The starting design was a 122-residue nanobody (VHH) that sat across strands and loops of its target, a bacterial immunity protein Imm33 domain-containing protein. All structures and effects on binding described here were predicted by computation, and none was measured. Numbering runs sequentially along each chain rather than following an antibody scheme.

Target sequence: MSTKSFKIAAENIKPLAPGRGACVATDMITVQGLPVRFMYREAPRDANDSGWAFFSGEETDDYVDDAKNLGVYDVNTIANYDPSIVDYLDAPVGSAFEKPAGNKKFVIAEED

Starting design: EVQLLESGGGEVQPGGSLRLSCAASGFTISSYIMSWYRQAPGKQREWVSVISENGVLYYAESVKGRFTISRDNAKNTLYLQMSSLRAEDTAVYYCTSTNFRGISRSGFKVYWGQGTLVTVKP

The two are predicted to dock like this:
Amino acid sequence: MSTKSFKIAAENIKPLAPGRGACVATDMITVQGLPVRFMYREAPRDANDSGWAFFSGEETDDYVDDAKNLGVYDVNTIANYDPSIVDYLDAPVGSAFEKPAGNKKFVIAEED
Amino acid sequence: EVQLLESGGGEVQPGGSLRLSCAASGFTISSYIMSWYRQAPGKQREWVSVISENGVLYYAESVKGRFTISRDNAKNTLYLQMSSLRAEDTAVYYCTSTNFRGISRSGFKVYWGQGTLVTVKP
């Protein structure tokens, strides 16, 4: 049971990227409403897991390590929060993308 | 210090074969997602093949059935066996590694090799 105040009510979720399985996203996306500015695809843990993880880009490692700051969602749910992810969802395991400052499109994430 | 050193590129006739190698130092490749990317002149870099930490293999549709990714954990080396080569396979091929343990954006690391040129003659 979640005590979180989600920005998009479940009944308002549209089929933008249906049938893609589960993902992880931080509360910065779903509770604070920030856009996705960093995302990566790790090896799926089971058949329902897409392997995707979505971030605002402002999270610290300590923030991400605290399970209370994360949620498990349908990939379609996160696509409703930020539709710009949709064109990248077929990228393979090991892909990582980021939005440069002021940019609306993702690029391959580079080492800082 | 992490290094990825590609080798095995060269000129080849259409239908030919090459084996690319990527020698890794400074980390254990079996703990990382290892990938091959390529970049043709004037084009954006594109992924070719991936081997995950747990050994699951992925291929771009354009190379499926012709290329085989593998690794030798004892030699800490990633390979790409390329066969049935075509003119459109001409590119600089890059080895990459990524680890997503405990990762925010600020903690993210990706390493790239310098690349090895593959030329398939017309």

CDR3 made most of the contacts. Its Phe100 lay against target Tyr40, Glu42, Gly94 and Ala96, Ile103 against target Tyr40, and Phe108 against target Phe38, Ala96 and Ala109. Binder Ser104 hydrogen-bonded to target Glu59 and Asp61, binder Arg105 formed a salt bridge with target Glu98, and the end of the loop ran past target Glu110 and Glu111. Outside CDR3, binder Ile33, Trp47, Val50 and Tyr58 covered the target stretch from Pro92 to Gly94. Each mutant was made from and compared with the reference, meaning the best design up to that point.

The first replacement modeled was F108W in CDR3, and it appeared to impair binding. Phe108 had rested on a nonpolar patch formed by target Phe38, Ala96 and Ala109. The larger indole may have been hard to accommodate with the loop as it then stood, but the mutant could not be placed reliably enough to tell.

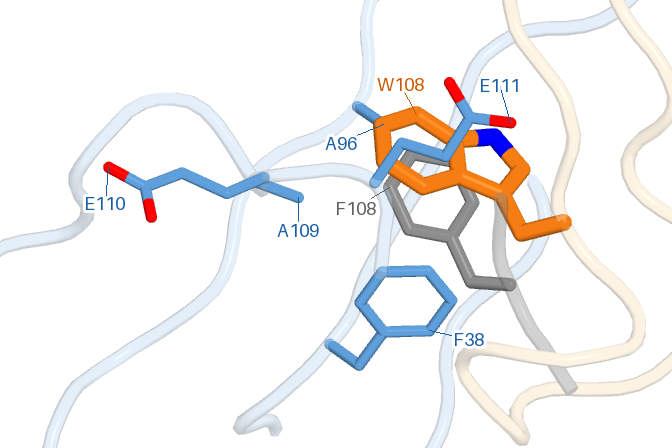
F108W beside target Phe38, Ala96 and Ala109, with the old side chain in gray, the new one in orange and target residues in blue. In every panel, a dashed line is a polar contact in that particular model; the text counts only contacts that most of the models share.

S52V in CDR2 was worth a look because it lowered predicted binding. Ser52 had made no lasting contact with the target, and the valine mutant had no dependable pose, so the contacts did not explain the loss.

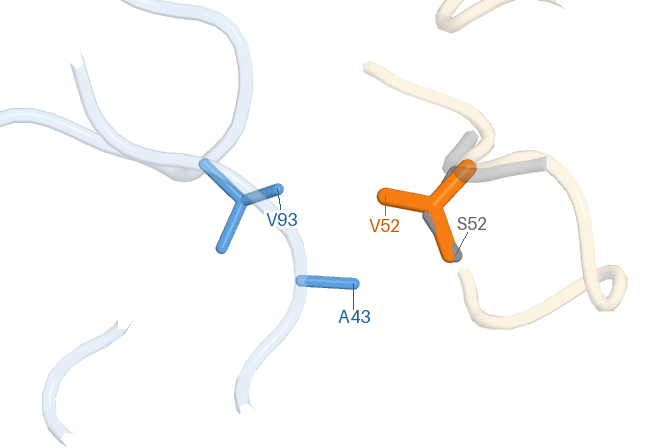
S52V shown with target Ala43 and Val93.

Carrying S106G in CDR3, the binder was predicted to bind worse than the reference. Ser106 had only grazed target Glu59, and the mutant's position on the target was uncertain. Glycine allows the backbone more freedom, so a looser loop was a possible cause.

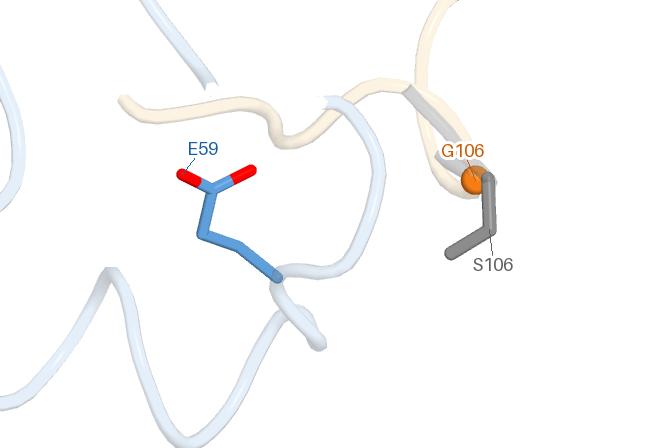
S106G shown with target Glu59.

With R105V in CDR3, the binder was expected to bind less tightly. Arg105 had leaned on target Phe38, paired with Glu98 and hydrogen-bonded to the backbone of Glu110. No trustworthy complex emerged with valine, which is short and uncharged and presumably could replace neither polar interaction.

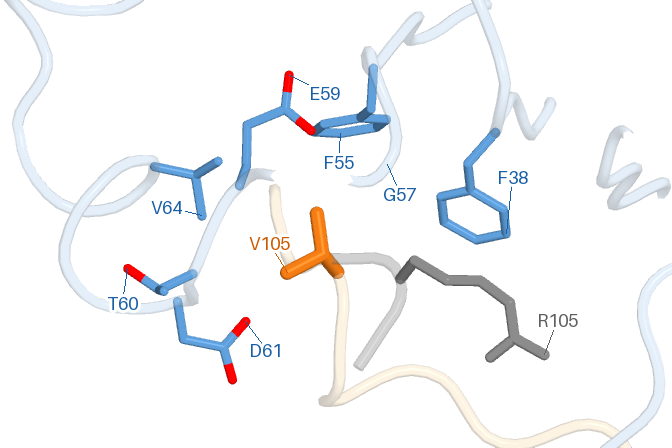
R105V among target Phe38, Phe55, Glu59 and Asp61.

The next mutant modeled, G107Q in CDR3, appeared to leave binding about the same. Gly107 had only brushed target Asp61, whereas the glutamine lay against it and hydrogen-bonded to it, and binder Ser106 gained a bond to it too. Meanwhile binder Ser104 lost its backbone bond to that aspartate and its packing against target Glu59 and Thr60. Gains and losses may have canceled, and the replacement was not kept.

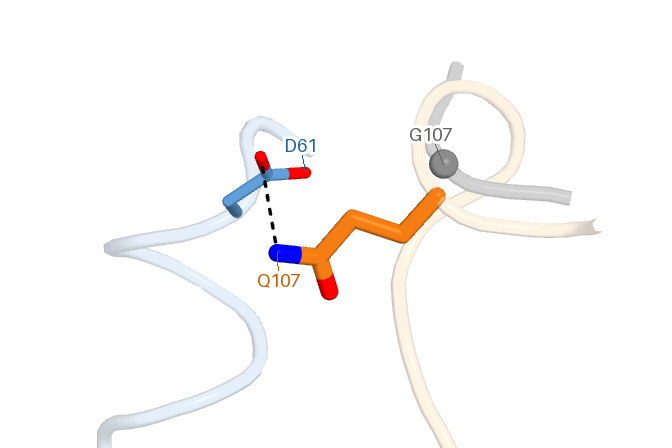
G107Q next to target Asp61.

R105Y was of interest because it impaired binding in the model. Tyrosine could in principle stack on target Phe38, but it has no positive charge to offer target Glu98 in place of the arginine's. The mutant's binding mode was unresolved, though the result suggested that bulk and a hydroxyl were not enough here.

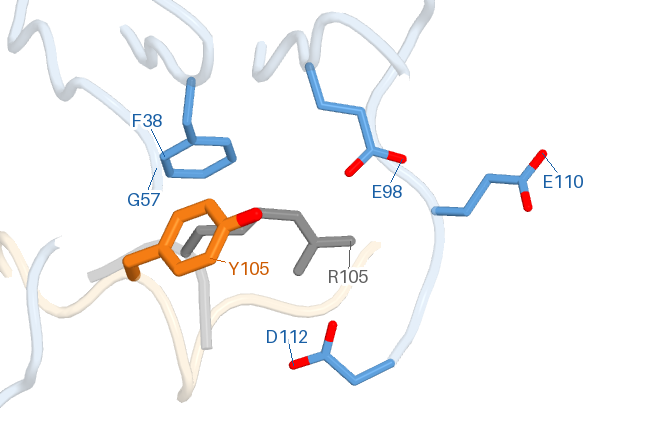
R105Y with target Phe38, Glu98 and Glu110.

Carrying I103F in CDR3, the binder was predicted to bind better than the reference. Ile103 had touched target Tyr40, while the phenylalanine reached target Val24 on another strand. Binder Tyr58 gained contact with target Pro92 and binder Ser106 bonded to target Asp61, while binder Ser104 gave up its packing on target Glu59 and Thr60 and its backbone bond to Asp61. The larger ring probably found nonpolar surface that isoleucine had left uncovered. This mutant became the reference.

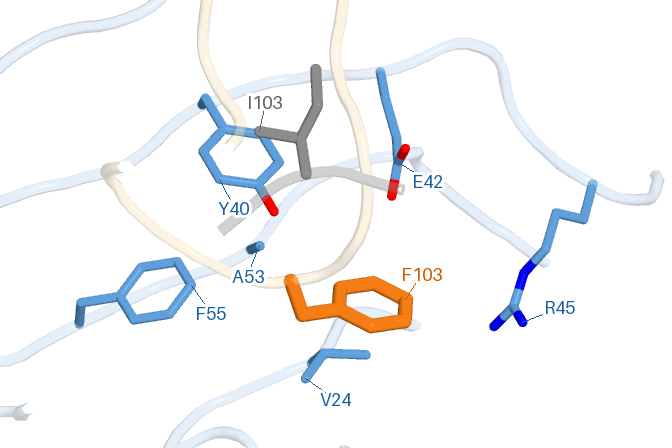
I103F, with the old binder laid onto the new pose, near target Val24, Tyr40, Ala53 and Phe55.

With R105S, the binder was expected to bind far less tightly, and no credible pose was found. Serine has neither the long aliphatic stem that had rested on target Phe38 nor the guanidinium suited to target Glu98 and the Glu110 backbone. Losing both features likely accounted for the drop.

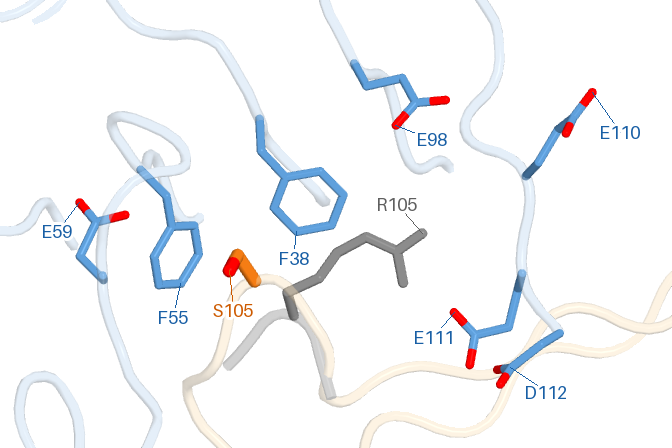
R105S with target Phe38, Glu98, Glu110 and Glu111.

When K109R in CDR3 was modeled, binding appeared essentially unaffected. Lys109 had no stable contact in this reference, and the arginine formed a salt bridge with target Glu111. However, binder Tyr37 and Arg45 came away from target Ile108, and binder Tyr58 from target Pro92. The lost packing may have offset the new ion pair, and lysine was retained.

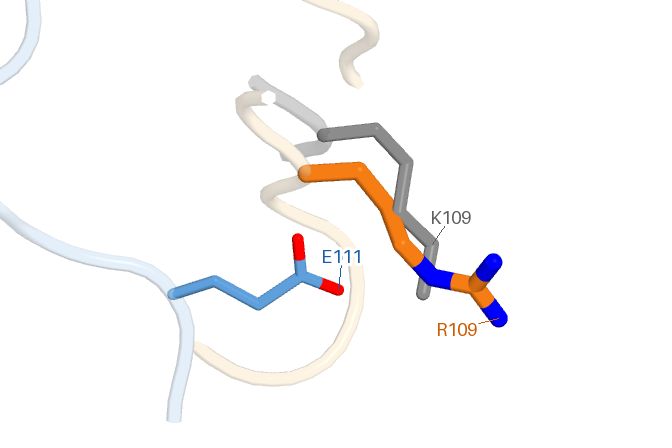
K109R next to target Glu111.

Y58W in CDR2 merited a look because it weakened predicted binding. Tyr58 had lain against Pro92 and Val93 in a target loop. Tryptophan may have been too broad for that spot, although the mutant's placement was too uncertain to show a clash.

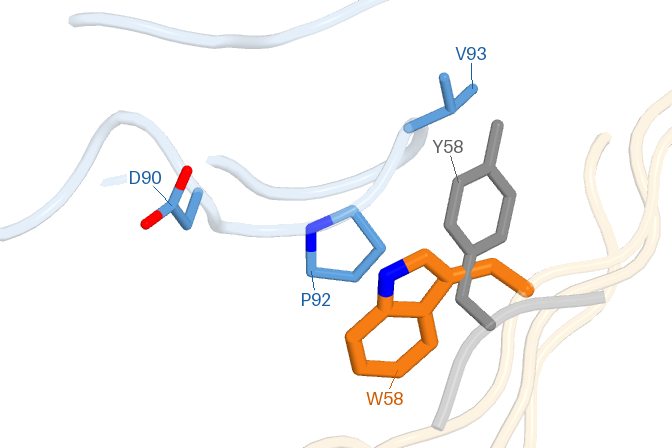
Y58W beside target Asp90, Pro92 and Val93.

Carrying S104G in CDR3, the binder was predicted to bind far better than the reference. By this stage Ser104 made only glancing contact with target Tyr40, Phe55 and Val64, whereas the glycine backbone hydrogen-bonded to Tyr40. Binder Phe103 also gained target Ala53, binder Lys109 formed a salt bridge with target Glu111, and framework Trp112 met target Ile108. Having no side chain and a wider range of backbone angles, glycine plausibly let the loop settle closer to the target's strands. The mutant, with both I103F and S104G, became the reference.

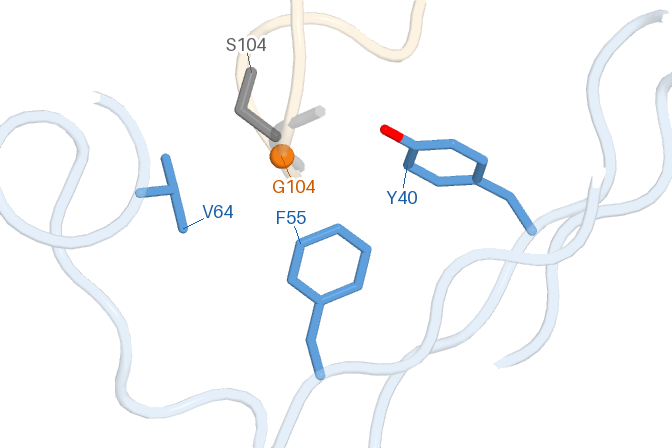
S104G among target Tyr40, Phe55 and Val64.

With F108K, the binder was expected to bind much less tightly. The phenyl ring had covered target Phe38, Ala96 and Ala109, and the lysine mutant could not be positioned with any assurance. A flexible, charged side chain was probably a poor match for this patch, since burying a charge against nonpolar groups is costly.

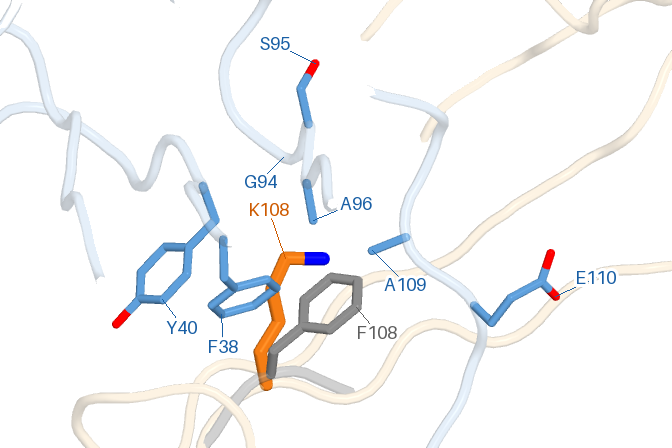
F108K with target Phe38, Tyr40, Ala96 and Ala109.

The modeled replacement F100L in CDR3 appeared to impair binding severely. Phe100 had spanned target Tyr40, Arg41, Glu42 and Gly94, and leucine kept only Tyr40 and Glu42. The bond from binder Gly104 to target Tyr40 disappeared, as did the contacts of binder Lys109 with target Glu111. The flat ring seemed both to fill this site and to steady the rest of the loop.

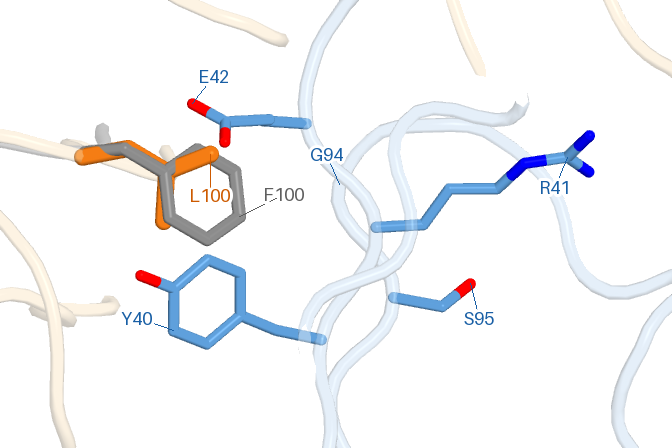
F100L beside target Tyr40, Arg41, Glu42 and Gly94.

F103G was worth a look because it reduced computed binding. In this reference Phe103 sat in a hydrophobic cluster of target Val24, Ala53, Phe55, Val64 and Leu70. Glycine vacated it and made a backbone hydrogen bond to target Tyr40, while binder Gly104 lost its own. Binder Arg45 and Tyr58 also lost touch with target Ile108 and Pro92, respectively. A relocated hydrogen bond apparently could not make up for the missing ring.

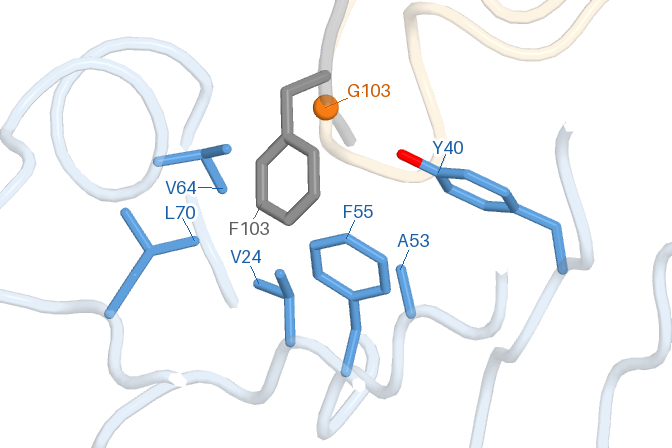
F103G among target Val24, Tyr40, Ala53, Phe55, Val64 and Leu70.

Carrying I33Y in CDR1, the binder was predicted to bind far worse than the reference. Tyrosine preserved the isoleucine's contacts with target Val93 and Gly94 and added a hydrogen bond to the backbone of target Ala43. In CDR3, however, the backbone bond to target Tyr40 moved from Gly104 to Gly102, Phe103 left target Ala53, and Lys109 no longer lay against target Glu111. The longer side chain may have nudged CDR3 out of place, at a cost greater than its local gain.

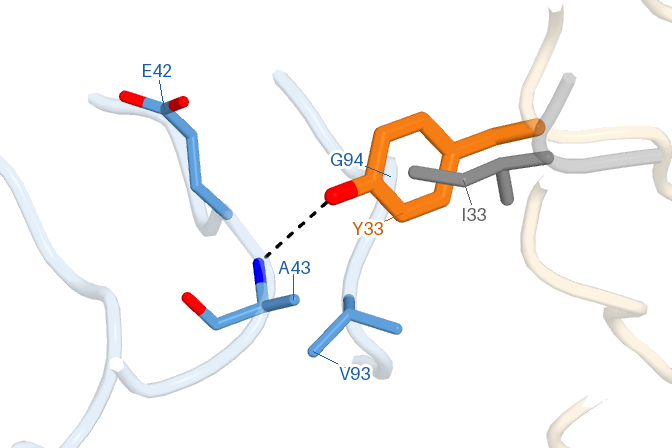
I33Y with target Glu42, Ala43, Val93 and Gly94.

With F100I, the binder was expected to bind less tightly. Like leucine, isoleucine held on to target Tyr40 and Glu42 but missed Arg41 and Gly94. Binder Phe108 also lost target Ala109, and binder Lys109 lost its packing and salt bridge with target Glu111. Hydrophobicity without the ring's shape again seemed insufficient.

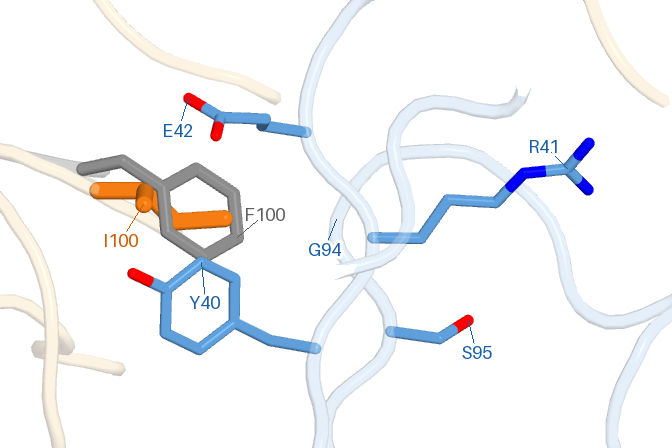
F100I beside target Tyr40, Arg41, Glu42 and Gly94.

F100Y was modeled next, and it appeared to impair binding severely. Although the ring remained, tyrosine also kept only target Tyr40 and Glu42, and binder Trp112 lost target Ile108. The hydroxyl may have lacked room or a partner, shifting the ring away from target Arg41 and Gly94. Together with the aliphatic mutants, this suggested a site closely fitted to phenylalanine.

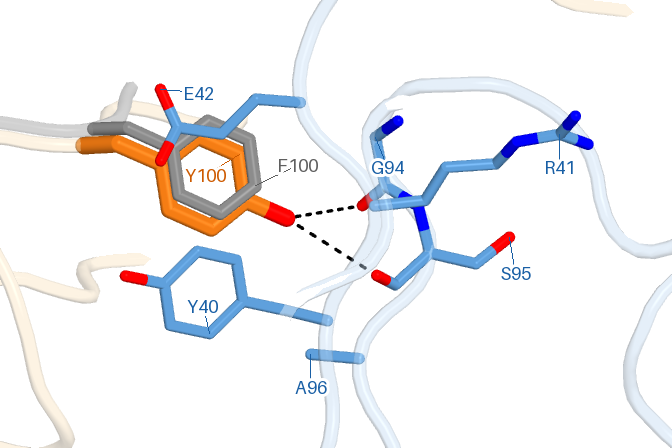
F100Y with target Tyr40, Arg41, Glu42, Gly94 and Ala96.

F108W was worth a second look because, on this reference, it improved predicted binding. Tryptophan kept the phenylalanine's contacts with target Phe38, Ala96 and Ala109 and extended to Tyr40, Glu110 and Glu111, while binder Lys109 lost its packing on target Glu111. The same replacement had fared worse in the starting design, so I103F, S104G or both had probably reseated the loop in a way that made room for the indole. This mutant became the reference.

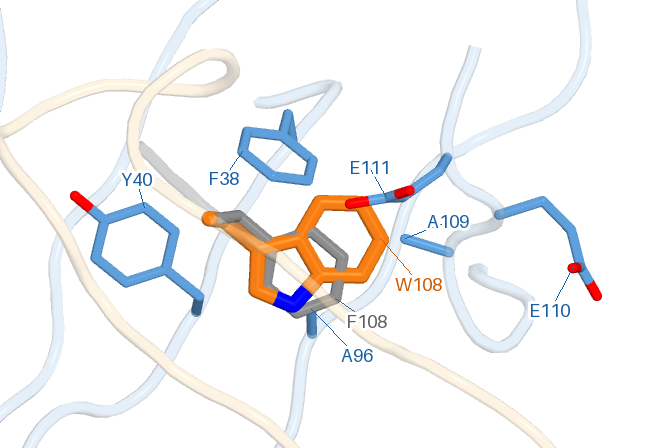
F108W among target Phe38, Tyr40, Ala96, Ala109, Glu110 and Glu111.

Carrying R105L, the binder was predicted to bind far worse than the reference, and its pose could not be established. Leucine might mimic the arginine's stem against target Phe38, but its side chain can neither pair with target Glu98 nor bond to the Glu110 backbone. As with valine, tyrosine and serine, the missing guanidinium was the likely cause.

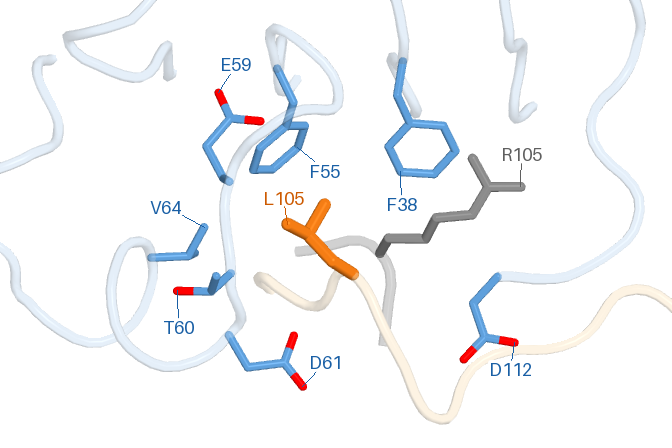
R105L near target Phe38, Phe55, Glu59 and Asp61.

The best design overall carried I103F, S104G and F108W. It was predicted to bind far better than the starting design, and its interface was modeled with confidence.

Final design: EVQLLESGGGEVQPGGSLRLSCAASGFTISSYIMSWYRQAPGKQREWVSVISENGVLYYAESVKGRFTISRDNAKNTLYLQMSSLRAEDTAVYYCTSTNFRGFGRSGWKVYWGQGTLVTVKP

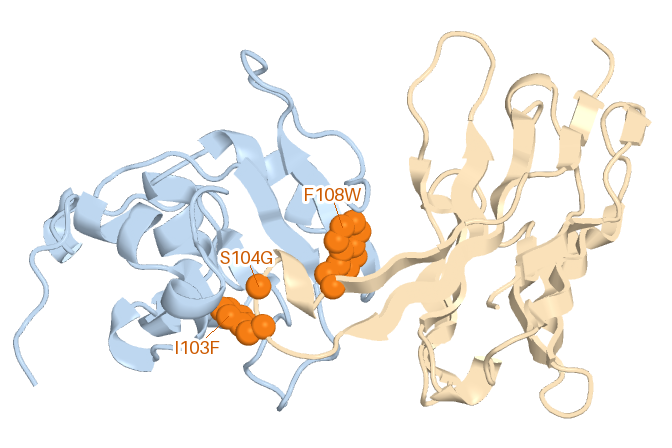
The whole final complex, with the target in pale blue, the binder in pale orange and the side chains that differ from the start as orange spheres.

The predictions favored a binder whose CDR3 laid aromatic rings on the surface around target Phe38 and Tyr40. Binder position 100 did best with phenylalanine, which reached target Arg41 and Gly94 where leucine, isoleucine and tyrosine did not. Position 103 favored phenylalanine for the hydrophobic cluster around target Val24 and Phe55, and position 104 favored glycine, whose backbone bonded to target Tyr40. Position 108 called for an aromatic side chain, with tryptophan preferred only once Phe103 and Gly104 were present. Among the polar positions, binder Arg105, paired with target Glu98, outperformed every alternative tried, and binder Ser106 ended up bonded to target Asp61.

Around this core, binder Ile33, Trp47, Val50 and Tyr58 covered target Ala91 to Gly94, while framework Tyr37, Arg45 and Trp112 gathered on target Ile108. The predictions argued against larger side chains at binder positions 33, 52 and 58, glycine at 103 or 106, lysine at 108, and loss of the arginine at 105. Extra polar contacts from positions 107 and 109 brought no clear predicted gain. What the models favored was a close aromatic fit along CDR3 that left the arginine's salt bridge intact.